The target was a nuclear transport factor 2 family protein from Rhodocyclales.

Target sequence: MSTTPSNLRRRILGLFVSSLMLTACGAEIRPGRPDPLRTEVQDLVSELERSLRFGGWSAVEHYFSSDYRGYLNDLREHFDNQRRHKLAFDVQLMINRILQQENLINVSVSWWQRWNDLQGKPHKANGTSELILRRERGELRIIDIRRPFFSGKP

Starting minibinder sequence: NVYFSYSLEDFLRFLEDMVRFLERMYEDFGVSEDEVIREQAEFLAGVNPADLTALQEDFARFRQRMFRKYGR

Predicted complex (target, then binder):
């Protein structure tokens, strides 16, 4: 059973809705406005996830600052190596926390990967990374990464 | 009383992340359907949905706990 059954998805959604209905009892819910920074960061992380899953290095490199503090060629080499050795690759990124401090934005991200090796054996890994972002010419760019998920294990 | 102050878009993104994560636990970590739902129920019972930042941090801790418990 390699795909998620529709029954599980329905149960997950049903429990969430039921929990909200119980929570709403006695609670006040007000429509919120989008947080522009949170939206921008979420978009970047989603686009990075998509680039890591489906794109080439040039797609991933787009999100990096020219002032990136590490060695961008090392990241490229790790990315290329993973492309050659990880079959049926899949990755998920989910934001843990966003902290803005002056002109830097610290984004803690959980990551999860699945792949088959060249012999067809399944592998998985997960970890946490921190993206340090800076706004450059109106766009958020990565200037530092701690524990990059495509350069090593957690 | 609790005030919720986040947009519909933010709410739907959180819901999608919860679904994606829990489906992943089922598909790739061998967590049965009943275990997934039980874990979700425990998480939801313990959350304070006062703001999205707090909810997001609670969910992050939940994900880490699930990976630790089931991640072999």
């Amino acid at each position: 059973m390699s795909t998620t059954p529709s029954n599980l998805r329905r149960r997950i959604l049903g429990l969430f809705v039921s929990s909200l209905m119980l929570t709403a009892c006695g609670a006040e819910i007000r429509p919120g406005r989008p947080d522009p920074l949170r939206t921008e960061v979420q978009d970047l992380v989603s686009e990075l996830e998509r680039s890591l899953r489906f794109g080439g290095w040039s797609a991933v490199e787009h999100y990096f600052s020219s002032d990136y503090r590490g060695y961008l060629n090392d990241l490229r080499e790790h990315f290329d190596n993973q492309r050659r050795h990880k079959l049926a690759f899949d990755v998920q990124l989910m934001i843990n926390r966003i902290l803005q401090q002056e002109n830097l934005i610290n984004v803690s991200v959980s990551w999860w990967q699945r792949w088959n090796d060249l012999q067809g054996k399944p592998h998985k890994a997960n970890g946490t990374s921190e993206l340090i972002l800076r706004r450059e010419r109106g766009e958020l760019r990565i200037i530092d990464i701690r524990r990059p998920f495509f350069s090593g294990k957690p | 009383n609790v005030y919720f102050s986040y947009s519909l878009e933010d709410f739907l993104r959180f819901l999608e992340d919860m679904v994606r994560f829990l489906e992943r636990m089922y598909e790739d970590f061998g967590v049965s359907e009943d275990e997934v739902i039980r874990e979700q129920a425990e998480f939801l019972a313990g959350v304070n949905p006062a703001d999205l930042t707090a909810l997001q941090e609670d969910f992050a801790r939940f994900r880490q706990r699930m990976f630790r418990k089931y991640g072999r």

All structures and binding effects described here were predicted by computation, and none was measured.

Round 1 made the replacement Asp10→Glu in helix 1 of the starting binder, the first template. Asp10 formed a salt bridge with target Arg38. Predicted binding was essentially unchanged, and the template was retained. The longer glutamate kept the bridge, touched target Pro34 and hydrogen-bonded to the backbone of target Asp35, but binder Tyr3 lost its hold on target Glu28, possibly offsetting these gains.

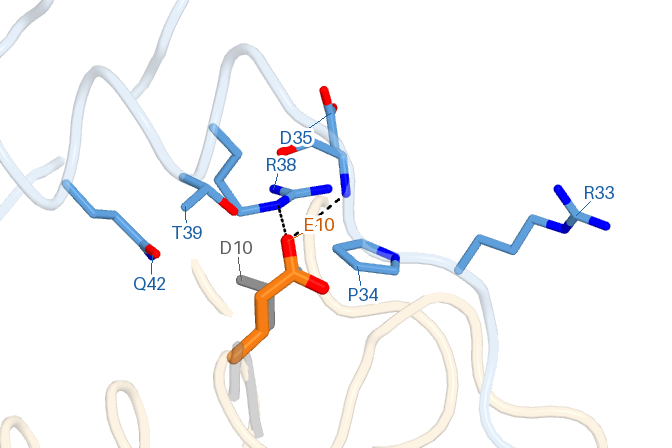
Asp10→Glu near target Pro34, Asp35 and Arg38, with the old side chain in gray, the new one in orange and target residues in blue. Each close-up shows one of several predicted models, with close polar atoms joined by dashes; some don't hold up in repeat predictions, and the text doesn't count them.

Round 2 tried Pro49→Leu in the loop before binder helix 3, where proline rested against target Thr23. Predicted affinity increased, and this design became the template. Leu49 lay against target Phe16, Ser19 and Leu20. Its larger, branched side chain probably covered this mostly nonpolar helix face better than the compact proline ring had.

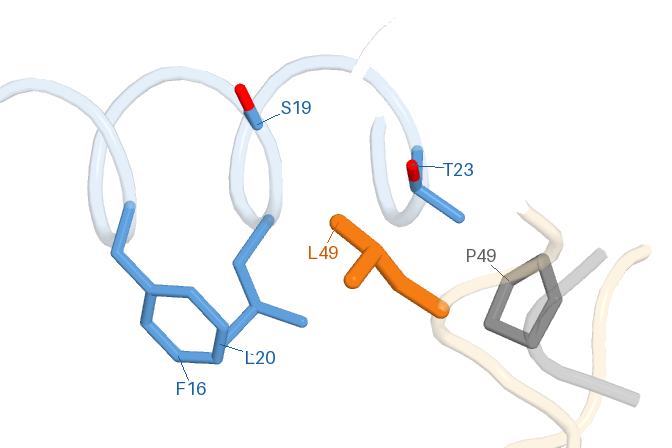
Pro49→Leu beside target Phe16, Ser19, Leu20 and Thr23.

Round 3 combined Phe4→Tyr in the binder's N-terminal loop with Glu23→Val and Glu27→Asp in helix 1. Phe4 touched target Leu20 and Ile29, both glutamates met target Thr4, and Glu23 also paired with target Arg9. The variant was a poorer predicted binder and was dropped. Tyr4 only grazed target Arg30, Val23 touched Arg9 without a salt bridge, and Asp27 had no lasting contact. Lost nonpolar packing or lost polar bonds could each have been responsible.

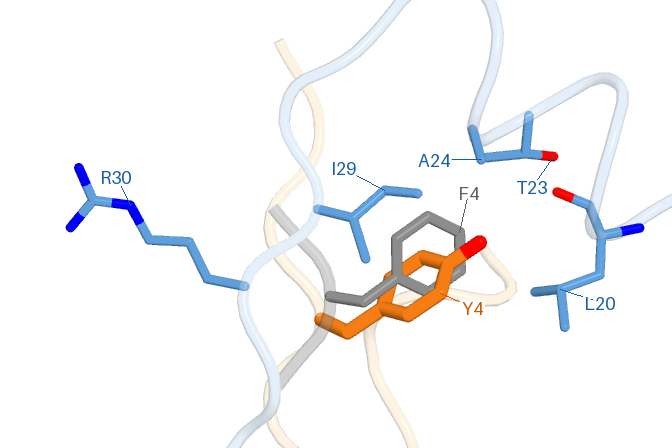
Phe4→Tyr with target Leu20, Ile29 and Arg30.

Round 4 introduced Glu9→Asp and Phe29→Met in helix 1 and Gln56→Arg in helix 3. Glu9 had no stable partner on the target, Phe29 leaned on target Trp112 and Lys124, and Gln56 hydrogen-bonded to target Arg38. Predicted binding was greatly reduced, so the template stood. The binder shifted, neither Asp9 nor Met29 held a contact, and Arg56 sat close to Arg38. Repulsion between the arginines was a plausible cause, though it was not tested alone.

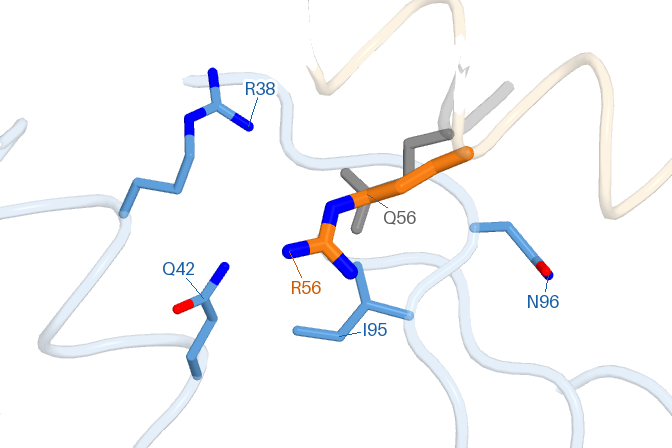
Gln56→Arg with target Arg38, Gln42 and Ile95.

In round 5, Tyr3→Arg, Tyr6→Asp and Ser7→Thr altered the N-terminal loop. Tyr3 lay against target Arg30, Tyr6 shared a backbone hydrogen bond with target Gly32, and Ser7 touched target Pro34. This design was predicted to bind more weakly and was set aside. Arg3 met target Pro31 instead, Asp6 and Thr7 made no persistent contact, and binder Phe4 left target Leu20 and Ile29. Together the replacements seemed to loosen the pairing of the binder and target loops.

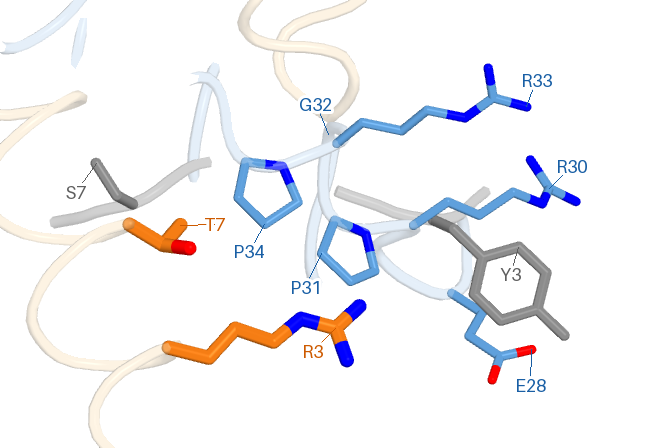
Ser7→Thr and Tyr3→Arg along target Arg30, Pro31, Gly32 and Pro34.

Round 6 tested Thr53→Asp in helix 3, where threonine hydrogen-bonded to target Arg38. Predicted affinity stayed about level, and the replacement was not kept. Asp53 formed a salt bridge with the same arginine. A charged group costs more to remove from water, which may have cancelled the added attraction.

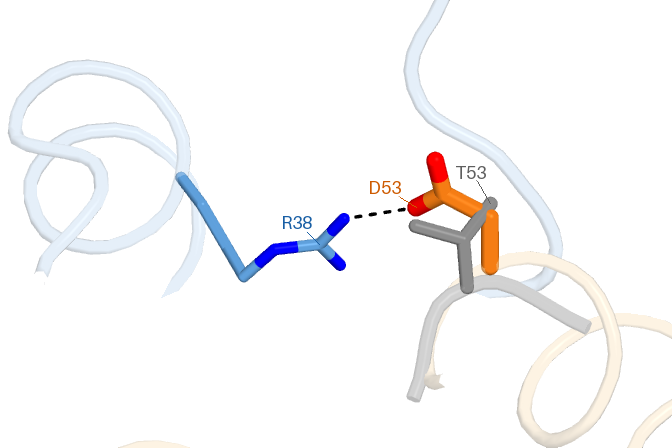
Thr53→Asp next to target Arg38.

Round 7 made Glu33→Thr in helix 2. The glutamate lay against target Leu8 and Arg11 and hydrogen-bonded to the Leu8 backbone. The replacement was expected to hurt binding and was discarded. Thr33 still touched Leu8 but lost both the hydrogen bond and the Arg11 contact, suggesting that the short, branched side chain lacked the necessary reach.

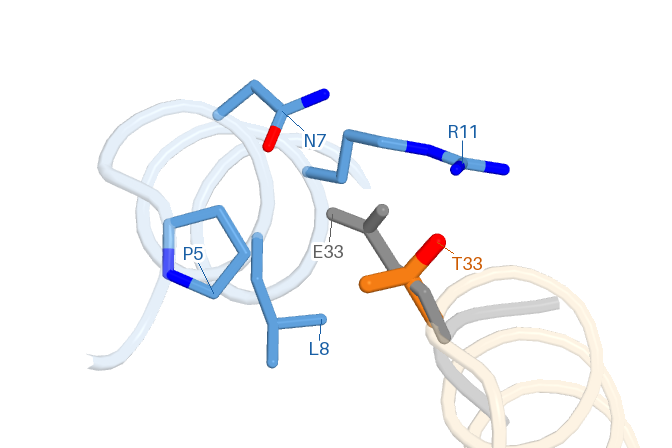
Glu33→Thr near target Asn7, Leu8 and Arg11.

Round 8 tried Arg63→Ser in helix 3, opposite the target's strands. Arg63 rested on target Met94 and hydrogen-bonded to target Asn96 and Ser110. Predicted affinity decreased, and arginine stayed. Ser63 kept none of these interactions. Arginine probably suited the site because its long stem could cover the methionine while its tip donated hydrogen bonds.

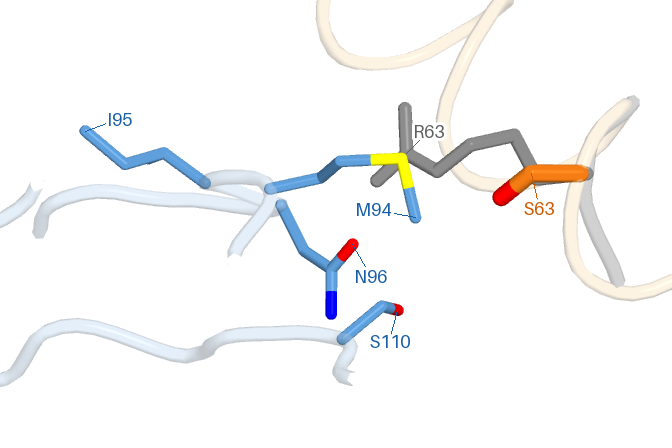
Arg63→Ser opposite target Met94, Asn96 and Ser110.

In round 9, Ile37→Asp changed a helix 2 residue nestled among target Leu8, Arg11 and Ile12. The result was a poorer predicted binder, which was not carried forward. Asp37 gained a salt bridge with Arg11 but gave up Leu8 and Ile12. The charge pair apparently could not repay the loss of hydrophobic packing.

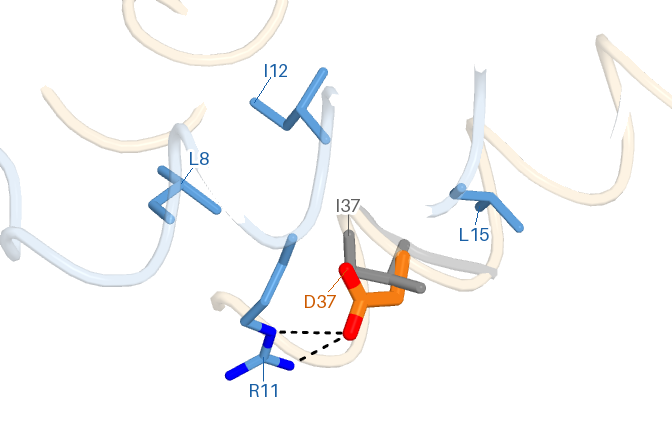
Ile37→Asp among target Leu8, Arg11 and Ile12.

Round 10 placed Phe29→Glu at the end of helix 1, where the ring touched target Trp112 and Lys124. Predicted binding was about the same, and the template was kept. Glu29 left the tryptophan but stayed against Lys124 and formed a salt bridge with it. Here, exchanging an aromatic contact for a charge pair appeared to be an even trade.

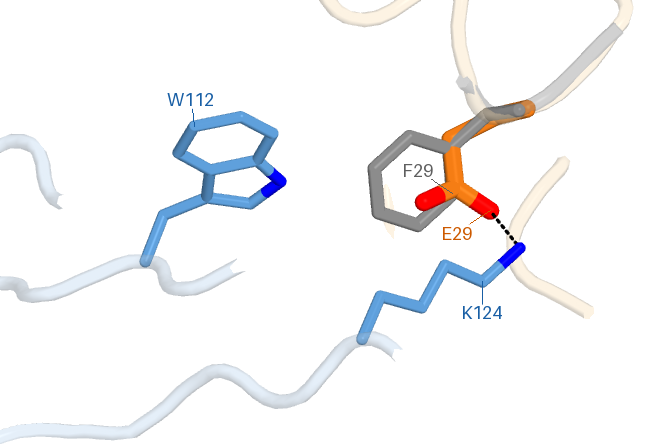
Phe29→Glu beside target Trp112 and Lys124.

Round 11 tested Glu33→Asp, shortening the helix 2 side chain that met target Leu8 and Arg11 while preserving its charge. The variant was predicted to bind far more weakly and was dropped. The binder moved on the target, with Asp33 touching target Leu8 and Ile12 and pairing with target Arg9, while binder Phe11 lost target Phe16 and Leu20. Taken with the threonine result, this suggested that glutamate's length mattered and that charge alone was insufficient.

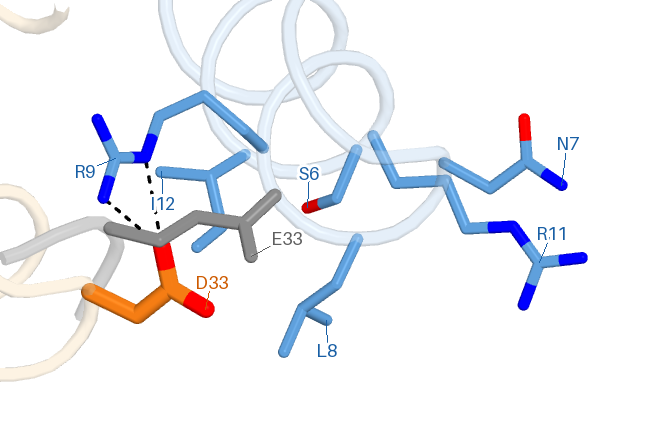
Glu33→Asp with target Leu8, Arg9, Arg11 and Ile12.

Round 12 combined Glu23→Ala, Glu33→Asp and Leu49→Met. In the template, Glu23 met target Thr4 and Arg9, Glu33 met target Leu8 and Arg11, and Leu49 covered target Phe16, Ser19 and Leu20. Predicted binding was reduced, and none was adopted. The binder again shifted, with Asp33 bridging to Arg9. Ala23 only brushed target Leu13, and Met49 lay on target Thr23 and Ala24. Asp33 was a likely contributor, although the contacts did not explain why the combination fared less badly than that replacement alone.

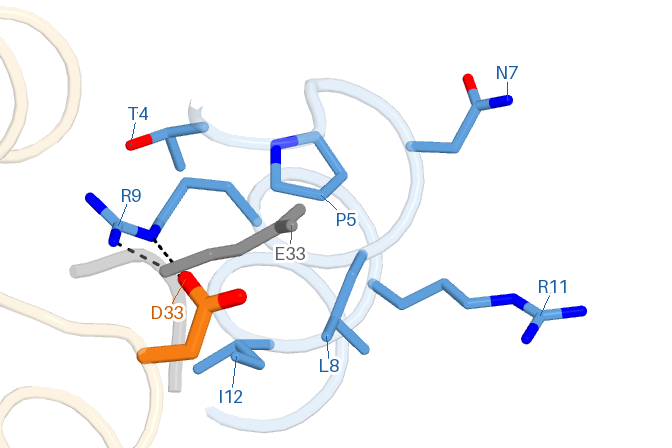
Glu33→Asp in the combined variant, near target Leu8, Arg9, Arg11 and Ile12.

Round 13 made a replacement in each helix: Tyr26→Phe, Val36→Leu and Arg63→His. Tyr26 touched target Pro5 and Leu8, Val36 also touched Leu8, and Arg63 engaged target Met94, Asn96 and Ser110. Predicted affinity decreased sharply, leaving the template in place. Phe26 met target Thr3 and Leu8, Leu36 made only glancing contact with Leu8, and His63 kept Met94 without the hydrogen bonds. Their loss probably contributed, as with serine, but the other replacements may have added to the drop.

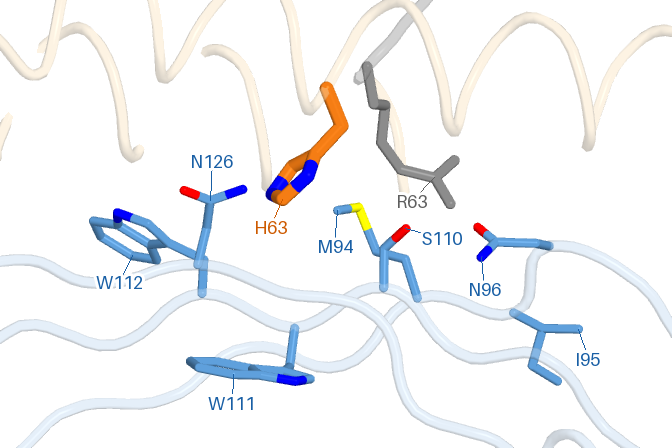
Arg63→His facing target Met94, Asn96, Ser110 and Trp112.

Round 14 brought together Phe4→Leu, Asp10→Glu and Arg24→Phe. Phe4 touched target Leu20 and Ile29, and Asp10 by now scarcely reached target Arg38. Arg24, in helix 1, lay on target Trp112 and paired with target Asp90, but sat near the like-charged target Arg114. The design was predicted to bind more tightly and became the template.

Leu4 settled against target Ile29 and Pro31, with backbone hydrogen bonds to target Arg30 and Gly32. Glu10 bridged to Arg38 and hydrogen-bonded to the backbone of target Asp35. Phe24 kept the Trp112 contact, joined there by binder Phe21, and presumably relieved the repulsion from Arg114. No single replacement could be credited, and Asp10→Glu alone had been neutral in the starting design.

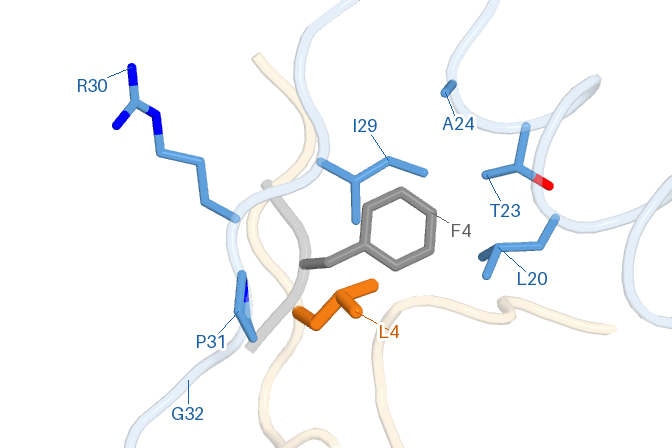
Phe4→Leu beside target Ile29, Arg30, Pro31 and Gly32.

Round 15 tried Asn1→Glu at the binder's N-terminus, which only skimmed target Ala27, Glu28 and Arg30. Predicted binding was effectively unchanged, so asparagine remained. Glu1 touched Ala27 and Glu28 just as lightly, and was probably too loosely engaged for its charge to matter.

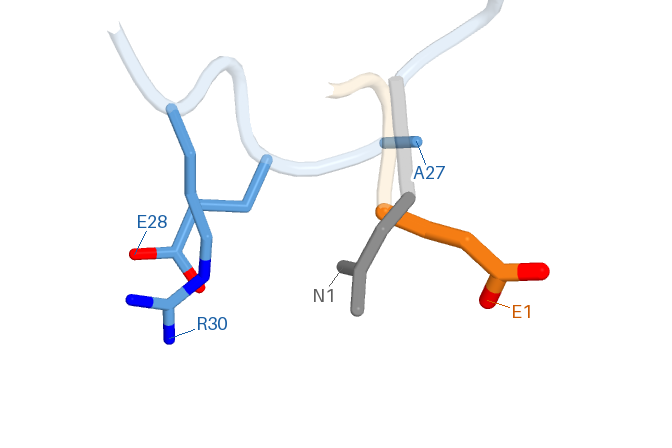
Asn1→Glu near target Ala27, Glu28 and Arg30.

Round 16 introduced Ala41→Pro in helix 2, where alanine made faint contact with target Leu15. This replacement was expected to hurt and was not retained. Pro41 pressed against Leu15, but binder Leu44 lost its contact with that residue. Proline lacks the backbone amide hydrogen used in helical bonding, so it may have distorted the helix.

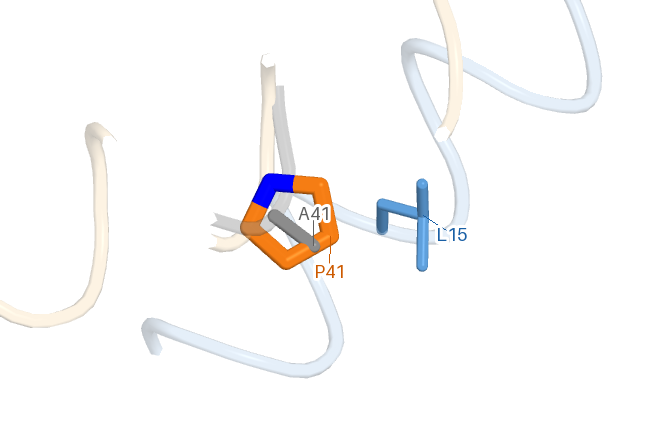
Ala41→Pro next to target Leu15.

In round 17, Leu8→Tyr changed a residue at the start of helix 1 that hardly reached target Pro31. Predicted affinity held roughly steady, and the template stayed. The tyrosine ring rested on Pro31, a common pairing in proteins, but this small added contact apparently counted for little.

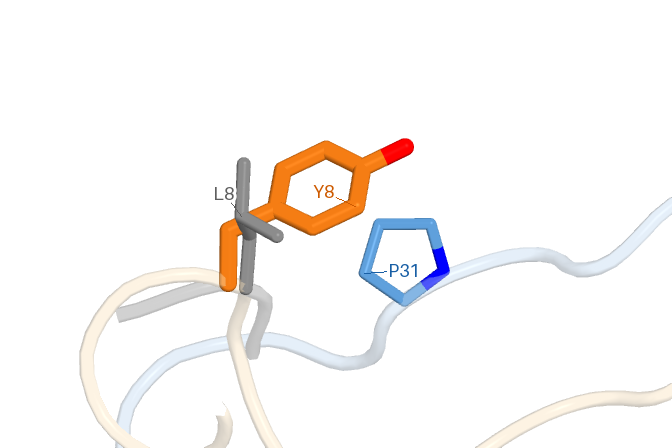
Leu8→Tyr beside target Pro31.

Round 18 combined Tyr3→Gln, Glu23→Tyr and Arg63→Ser. Tyr3 lay on target Arg30, Glu23 touched target Thr4 and paired with target Arg9, and Arg63 engaged target Met94, Asn96, Ser110 and Trp112. The variant was a poorer predicted binder and was set aside. Gln3 hydrogen-bonded to the target backbone at Arg30 and Pro31, and Tyr23 fitted against target Pro5, Leu8 and Arg9, but Ser63 only grazed Met94 and Ser110. Since Arg63→Ser alone had reduced predicted binding, it was the likeliest cause.

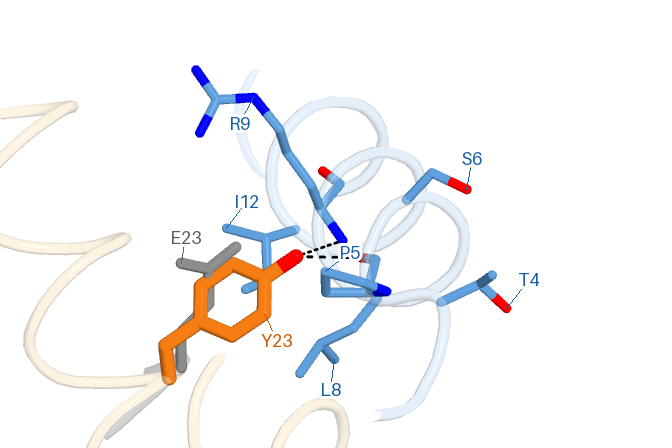
Glu23→Tyr among target Thr4, Pro5, Leu8 and Arg9.

Round 19 tested Leu15→Ala in binder helix 1, where leucine touched target Leu13 and Phe16. Predicted binding was improved, and the variant became the template. Ala15 kept only the Phe16 contact, but binder Glu16 gained a salt bridge with target Arg9, binder Val19 reached target Ile12, and binder Arg20 hydrogen-bonded to target Gln92. The smaller side chain may have let the helix seat more closely.

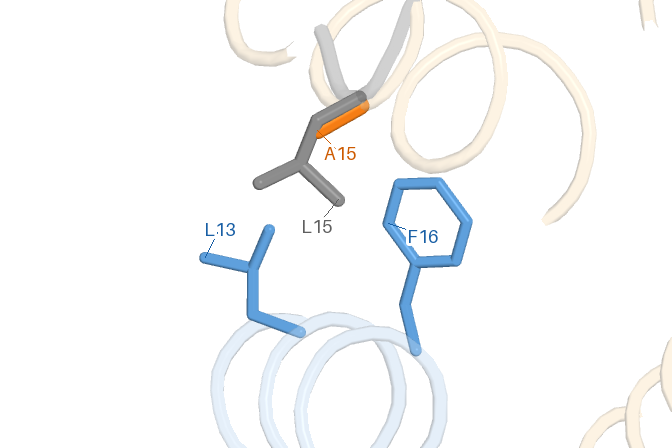
Leu15→Ala facing target Leu13 and Phe16.

The round 19 design was the best overall and a far better predicted binder than the start, with a confidently modelled interface. It carried Phe4→Leu, Asp10→Glu, Leu15→Ala, Arg24→Phe and Pro49→Leu.

Final sequence: NVYLSYSLEEFLRFAEDMVRFLEFMYEDFGVSEDEVIREQAEFLAGVNLADLTALQEDFARFRQRMFRKYGR

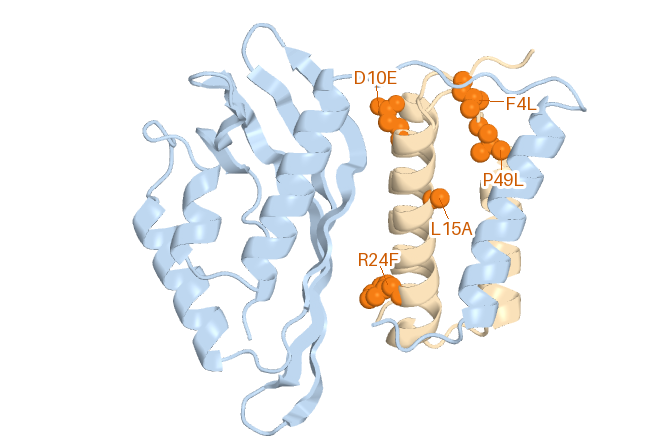
The final complex, with the target in pale blue, the binder in pale orange and side chains that differ from the start as orange spheres.

Overall, the predictions favored well-fitted nonpolar cover for the target helix running through Leu8, Ile12, Phe16 and Leu20. Binder Phe11, Phe14, Met18, Val19, Leu22, Ile37, Leu44 and Leu49 supplied it. Single replacements supported leucine at binder position 49, a hydrophobic side chain at 37 and a small one at 15, so the preferred bulk depended on the site.

Among polar residues, the predictions favored long side chains: binder Glu33 beside target Leu8 and Arg11, and binder Arg63 across target Met94, Asn96 and Ser110. They also favored, as a set, binder Leu4 on the target loop around Ile29, binder Glu10 at target Arg38 and binder Phe24 on target Trp112. Binder positions 1, 8, 29 and 53 tolerated the single replacements tried without benefiting.

The changes to avoid, by these predictions, were shortening binder residue 33 or 63, burying aspartate at 37 and putting proline at 41. Combined replacements argued less directly against a positive charge at binder position 56, near target Arg38, and against loosening the N-terminal loop's backbone pairing with the target. A new salt bridge at the replaced residue did not by itself raise predicted affinity.